# Design review: a nanobody against CyaY

## The starting interface

The starting design was a 117-residue nanobody (VHH) set against the strands and adjoining loops of CyaY, an iron-sulfur cluster assembly protein from Gammaproteobacteria. All structures and binding effects here were computed, not measured.

Target sequence: MTDSEYAQLADNTLFAIEEAVENCSVDIDYENNGGILTLTFANMSKIVINRQPPVQQLWVASKLGGFHFNYVAGQWVSDDKQATELFTVLSQLCSAQACEPVTLTSP

Starting nanobody: QVQLAESGGGLVQPGGSLRLSCSASGGLDGIQLVGWYRQAPGKQRELVASIILSVGDMTNYADSVKGRFTISRDNVEKRVYLEMNNLKPEDTAVYYCNAQYGNTYYWGQGTQVTVSS

Modelled complex:
């Protein structure tokens, strides 16, 4: 994937996360600053999703752990043994930090 | 234009420790994120640790270094450190710091870390 293709794909993915958060039933604040997308929950905990262009990844930081995603066959998939899709991981993290069920869906 | 400089590399035995340092011209003001990358001969470059300076110094680590490496910021010295403990031969690589300033990413020149008996 070229650097330009990665940049467009990563930015589109961050925008899709923002839309999913906007459309979910739980009040989660978000702010995107230079491709560093911060989700803030009512308990003031955070999830940060950021670009990592030199390795063409998306990284997710949370108090529950860090997750790192490669783009494989049209999906962002974690580079751990679970090989979990990005929105599935984000839904799990958001549910834990919101203390209620959250489902984020990819458009 | 930001110029980055790494230091602290060297030769160390397995199980040993090193601390890498990354400094930026003009200090850390305006830098949003710092990452430590490494590249071994014949291998792809990998990100080993990151610190998000703009979001409360939130850290993130590659699985291969988690629990052994610690990334941190020193506000007095205006540096970002990578403390590397329990070093293994597979940690041998050139280590680079990378800093995000606005929409631009800046590289240091790299520092060699060699873990060998």
């Amino acid at each position: 994937m070229t650097d330009s293709e990665y940049a467009q794909l990563a930015d589109n993915t961050l925008f899709a996360i923002e839309e999913a958060v906007e459309n979910c039933s739980v009040d989660i604040d978000y702010e995107n600053n230079g491709g560093i997308l911060t989700l803030t929950f009512a308990n003031m905990s955070k999830i940060v999703i950021n670009r990592q262009p030199p390795v063409q990844q998306l990284w997710v930081a949370s108090k529950l752990g860090g997750f790192h995603f490669n783009y494989v066959a049209g999906q962002w998939v974690s580079d751990d043994k679970q090989a979990t899709e990005l929105f599935t991981v984000l839904s799990q993290l958001c549910s834990a930090q919101a203390c209620e069920p959250v489902t984020l869906t990819s458009p | 234009q930001v110029q980055l400089a790494e230091s602290g590399g060297g030769l160390v035995q397995p199980g040993g420790s090193l601390r890498l340092s990354c400094s930026a011209s003009g200090g850390l003001d305006g830098i949003q994120l710092v990452g430590w990358y490494r590249q071994a001969p014949g291998k792809q470059r990998e990100l080993v640790a990151s610190i998000i300076l703009s979001v409360g110094d939130m850290t993130n680590y590659a699985d291969s270094v988690k629990g052994r490496f610690t990334i941190s910021r020193d506000n007095v010295e205006k540096r970002v450190y990578l403390e590397m403990n329990n070093l293994k031969p597979e940690d041998t690589a050139v280590y680079y710091c990378n800093a995000q300033y606005g929409n631009t990413y800046y590289w240091g020149q790299g520092t060699q870390v060699t873990v060998s008996s």

Numbering runs sequentially along each chain, without an antibody scheme.

The binder's Leu33 in CDR1 and Ile52, Val55 and Met58 in CDR2 covered target Ile36, Val48, Asn50, Ala61 and Ser62. Framework residues Tyr37, Arg45, Leu47 and Trp107 gathered around target Gln52, Pro54, Val55 and Trp59, while binder Asn60 and Tyr61 hydrogen-bonded to target His68. CDR3 reached target Gly34 and Pro53.

## The CDR loops along the target's strands

The first mutant combined Q32L in CDR1 with S50N in CDR2. Binder Gln32 had grazed target Asn33, Gly34 and Ile36, and Ser50 had just reached target Gln52 and Trp59. The predicted binding outlook was positive, and this became the parent sequence, the base for further mutations. Leu32 rested against target Asn33 and Ile36, while binder Asn50 hydrogen-bonded to target Gln52 and met Trp59. Binder Val55 also gained target Lys46. Filling either loose spot may have helped.

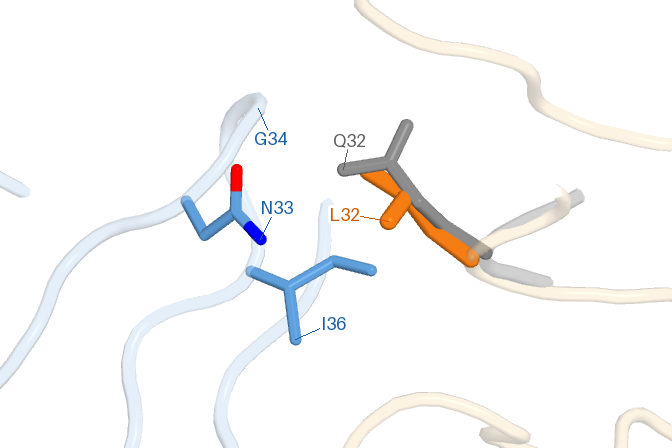
Q32L beside target Asn33, Gly34 and Ile36, with the old side chain gray, the new one orange and target residues blue. Only one of the repeated predictions is pictured each time, with dashes for its possible hydrogen bonds; only those that persist from model to model count as bonds in the text.

V55L and G102L changed a CDR2 valine lying on target Lys46 and Val48 and a CDR3 glycine skimming target Gly34. Predicted affinity fell far below that of the parent sequence. The complex could not be modelled reliably, so no contacts were available to explain the loss.

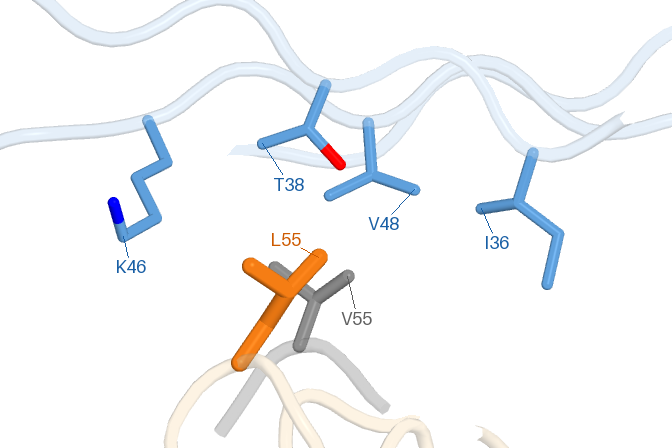
V55L with target Ile36, Thr38, Lys46 and Val48.

L33D and G102P replaced that same glycine and the CDR1 leucine covering target Ile36 and Asn50. With both made, the binder was expected to grip far more loosely. Asp33 lost target Ile36, Pro102 made only glancing contacts, and binder Gln100 switched its hydrogen bond from target Gly34 to Gln52. A charge beside a hydrophobic patch was probably costly, and proline may have strained CDR3.

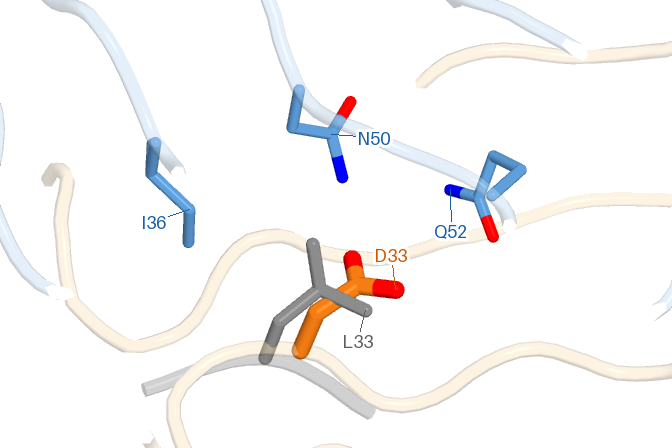
L33D with target Ile36, Asn50 and Gln52.

N50D altered the binder asparagine contacting target Gln52 and Trp59, while T104V altered a CDR3 threonine with no lasting contact. The pair boosted predicted binding and was carried into the parent sequence. Asp50 hydrogen-bonded to both target Asn50 and Gln52 and stayed against Trp59, although binder Val55 lost target Lys46. A carboxylate can accept bonds from both amides, a plausible source of the gain. Val104 made no steady contact, but an indirect contribution remained possible.

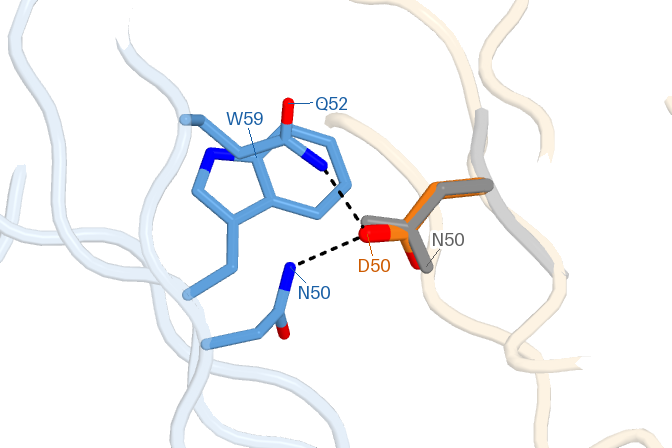
N50D with target Asn50, Gln52 and Trp59.

## CDR3 and the polar patch around target Gln52

N103L and Y105M changed two CDR3 residues: Asn103, hydrogen-bonded to target Arg51, and Tyr105, resting on target Pro53. Grafting them onto the parent sequence greatly loosened its modelled grip. Leu103 met target Gly34, and Met105 spanned target Pro53 and Pro54. The new packing apparently could not replace the arginine bond, the aromatic ring, or both.

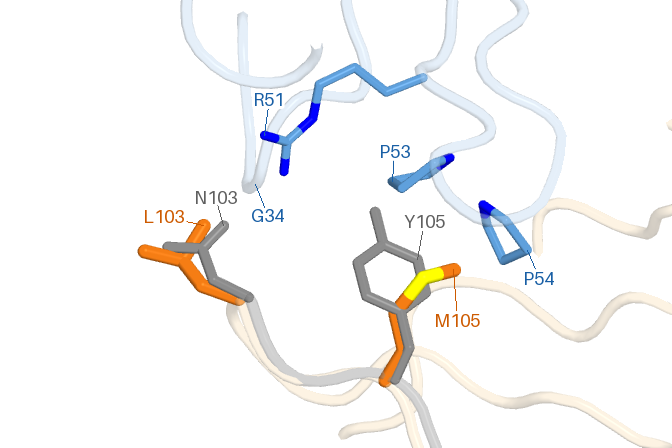
Y105M and N103L with target Gly34, Arg51, Pro53 and Pro54.

L32R and D50S replaced the CDR1 leucine on target Ile36 and the aspartate bridging target Asn50 and Gln52. The computed outlook was strongly negative. Arg32 still lay on target Ile36, but Ser50 made neither hydrogen bond, and binder Asn103 lost its bond to target Arg51. The missing polar contacts seemed the likelier cause.

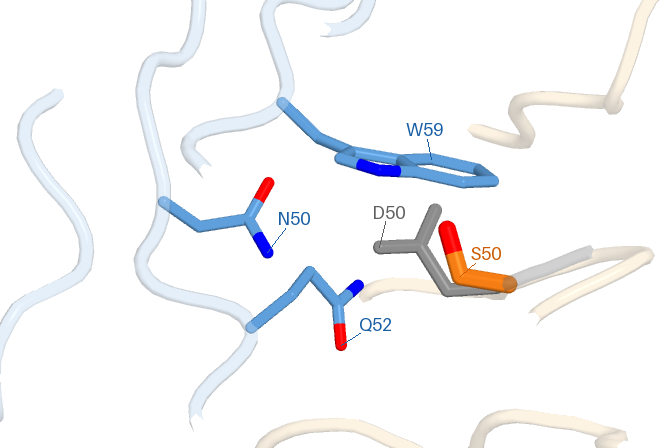
D50S with target Asn50, Gln52 and Trp59.

D50P and Y105F changed the bridging aspartate and the tyrosine on target Pro53. Predicted affinity declined steeply from the parent sequence. Phe105 kept that contact and Pro50 still met target Trp59. Proline's side chain cannot hydrogen-bond, which pointed to position 50, though the tyrosine's hydroxyl might also have mattered.

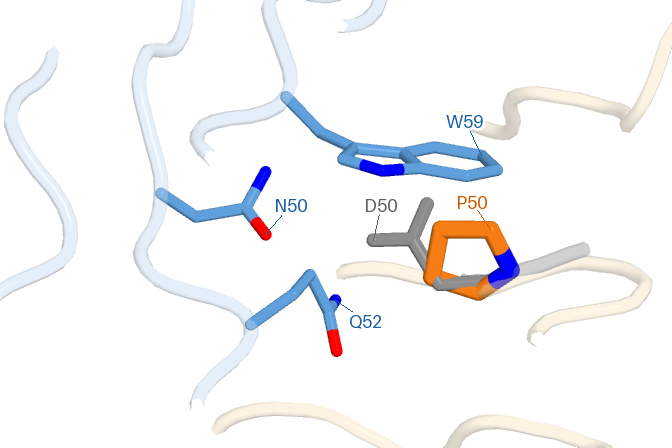
D50P with target Asn50, Gln52 and Trp59.

## The hydrophobic patch and its borders

S54A in CDR2 and G102D in CDR3 altered residues that only brushed target Ile36 and Gly34, respectively. The resulting binder was expected to hold more loosely. Ala54 grazed target Asn33, and Asp102 found no stable partner. These contacts explained little, though the loop may have needed glycine's flexibility.

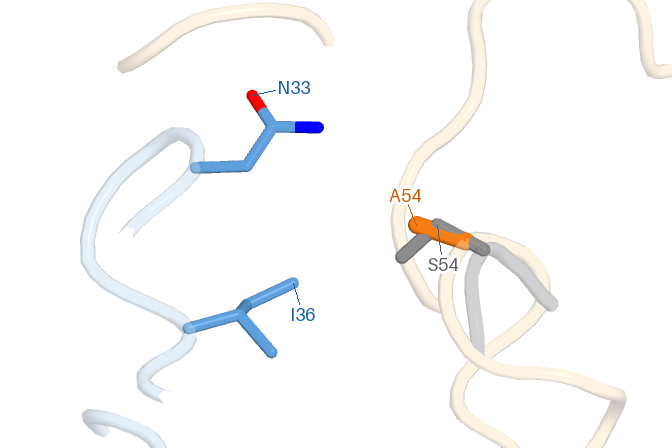
S54A with target Asn33 and Ile36.

L33R and I52L changed two binder residues seated on target Ile36, with Ile52 also touching target Asn50. Their net effect was to reduce predicted binding. Arg33 hydrogen-bonded to target Gln52, and Leu52 lay against target Val48. Neither covered target Ile36 any longer, a loss that probably outweighed the new bond.

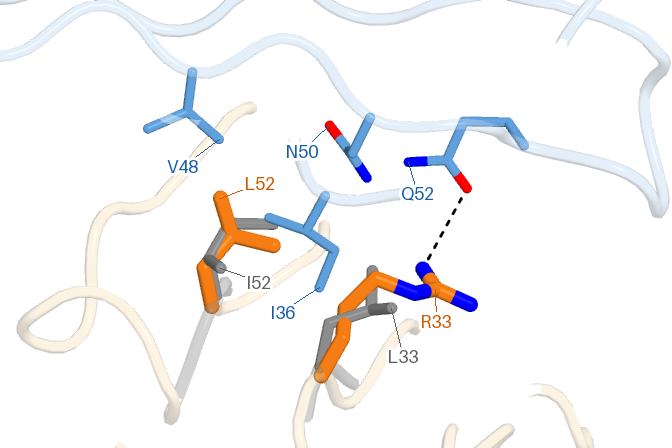
I52L and L33R with target Ile36, Val48, Asn50 and Gln52.

N103E and Y105Q replaced the CDR3 partners of target Arg51 and Pro53. Adding them left the modelled grip about unchanged, and the parent sequence was retained. Glu103 formed a salt bridge with target Arg51, while Gln105 scarcely reached target Pro53. Better charge pairing may have offset poorer packing, but neither mutation was tried alone.

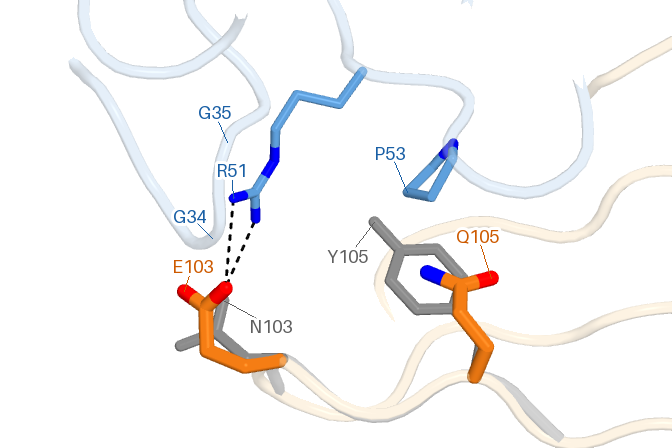
N103E and Y105Q with target Gly34, Gly35, Arg51 and Pro53.

M58L and Y105L changed the CDR2 methionine lying across target Val48, Ala61 and Ser62 and the tyrosine on target Pro53. The predicted outlook was sharply negative. Leu58 no longer reached target Ser62, although Leu105 touched target Pro53 and Pro54 and binder Val55 gained target Thr38. Shape seemed to matter beyond hydrophobicity, since leucine has neither methionine's reach nor tyrosine's flat face.

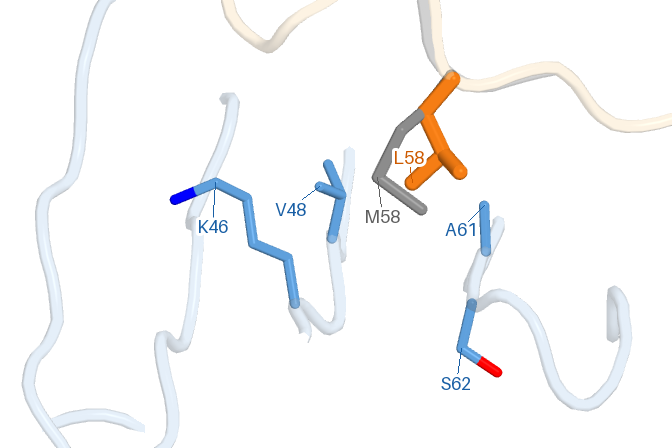
M58L with target Lys46, Val48, Ala61 and Ser62.

D50Y and T59W, both in CDR2, replaced the aspartate bonded to target Asn50 and Gln52 and a threonine skimming target Ala61. Computed affinity dropped far below that of the parent sequence. Tyr50 kept a bond to target Asn50 and added packing, while binder Trp59 found no steady contact. Binder Asn60 and Tyr61 lost their bonds to target His68, and binder Val55 left target Val48, suggesting that the added bulk displaced neighboring parts of the interface.

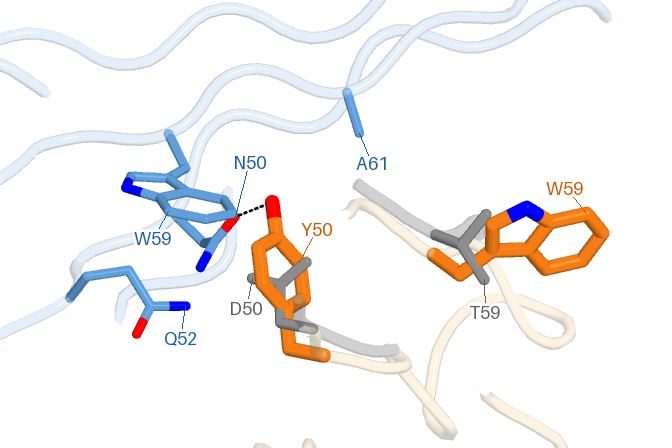
D50Y and T59W with target Asn50, Gln52, Trp59 and Ala61.

## Around target Gly34, Asn50 and Arg51

L32S and Y105P removed the CDR1 leucine on target Ile36 and the CDR3 tyrosine on target Pro53. With both in place, a much weaker hold was predicted. Ser32 hardly reached target Ile36, Pro105 had no stable contact, and binder Gln100 lost its bond to target Gly34. Both replacements were probably too short, and proline may also have bent the backbone.

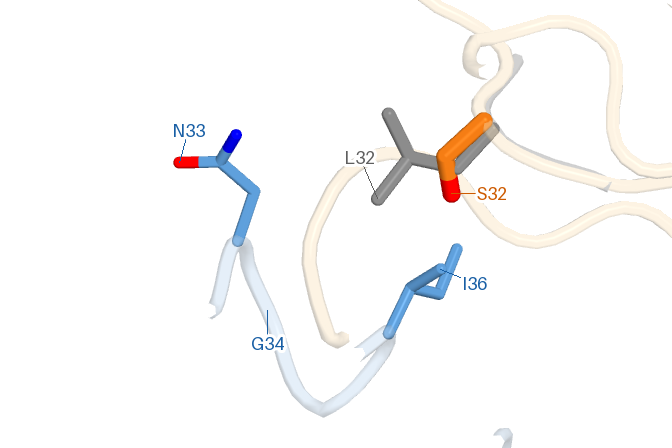
L32S with target Asn33, Gly34 and Ile36.

N103L was next paired with Y105H, again changing the partners of target Arg51 and Pro53. Together they greatly reduced predicted binding. Leu103 settled on target Gly34, and His105 stayed on target Pro53. Both Leu103 mutants gave up the arginine bond, a plausible shared cause, although both also lacked Tyr105.

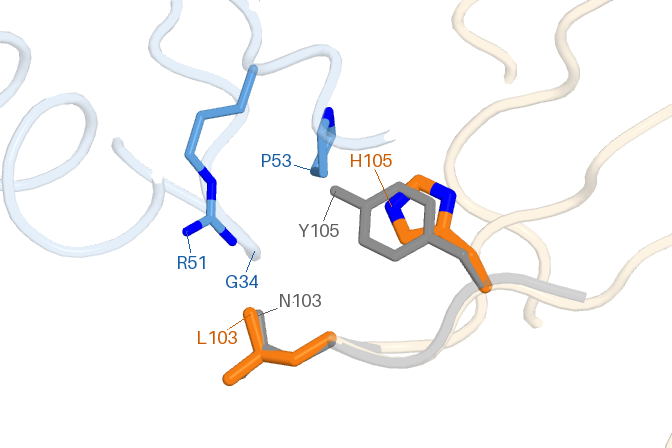
N103L and Y105H with target Gly34, Arg51 and Pro53.

D50N and S54N changed the aspartate linking target Asn50 and Gln52 and the serine brushing target Ile36. Introducing them loosened the modelled grip considerably. Binder Asn50 kept target Trp59 but neither hydrogen bond, and Asn54 made only faint contacts. This suggested a preference for the carboxylate. However, asparagine at 50 had bonded to target Gln52 earlier, so S54N may have contributed.

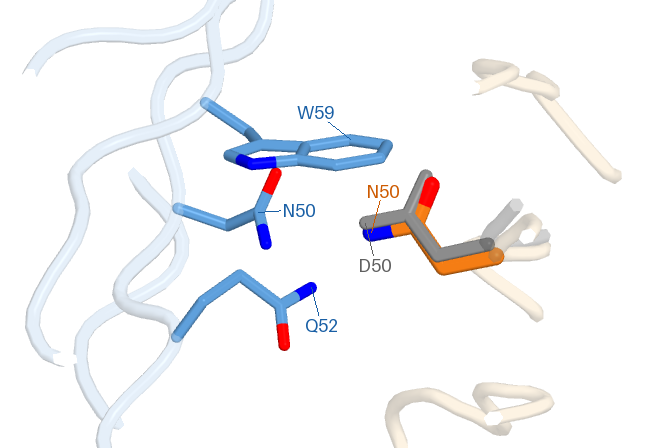
D50N with target Asn50, Gln52 and Trp59.

L32K and Q100Y replaced the CDR1 leucine on target Ile36 and the CDR3 glutamine bonded to the backbone of target Gly34. The predicted outlook was positive, and the mutant became the parent sequence. Lys32 kept target Ile36 and hydrogen-bonded to target Asn33. Tyr100 kept the backbone bond, lay against target Gly34 and bonded to target Arg51, which binder Asn103 released. Each new side chain combined a nonpolar body with a polar tip, so either could have supplied the gain.

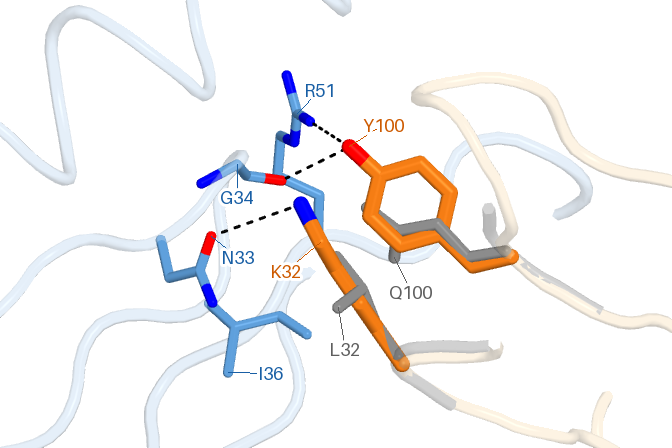
Q100Y and L32K with target Asn33, Gly34, Ile36 and Arg51.

## The whole interface

That last mutant was the best design overall, with predicted binding far better than at the start. Relative to the starting design, it carried Q32K, S50D, Q100Y and T104V, and its interface was modelled with confidence.

Final nanobody: QVQLAESGGGLVQPGGSLRLSCSASGGLDGIKLVGWYRQAPGKQRELVADIILSVGDMTNYADSVKGRFTISRDNVEKRVYLEMNNLKPEDTAVYYCNAYYGNVYYWGQGTQVTVSS

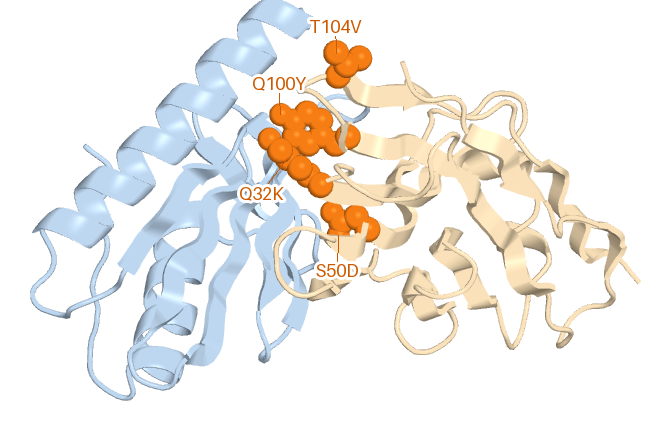
The final complex, with the target pale blue, the binder pale orange and side chains that differ from the start as orange spheres.

Mutations always came in pairs, so preferences at single positions remained inferences. The predictions favored aspartate at binder position 50, bonded to target Asn50 and Gln52, beside a hydrophobic cover of Leu33, Ile52, Val55 and Met58 over target Ile36, Val48 and Ala61. At 32 they favored a side chain long enough to lie on target Ile36, with lysine also bonding to target Asn33. In CDR3 they favored Tyr100 against target Gly34, a polar partner for target Arg51, glycine at 102 and Tyr105 on target Pro53. Framework Tyr37, Leu47, Asn60, Tyr61 and Trp107 also carried the interface but were never varied.

The predictions weighed against charge at 33, replacing Asp50, leucine at 58 or 103, and leaving target Arg51 without a partner. They tolerated the loss of Tyr105 only when glutamine there came with a salt bridge from Glu103.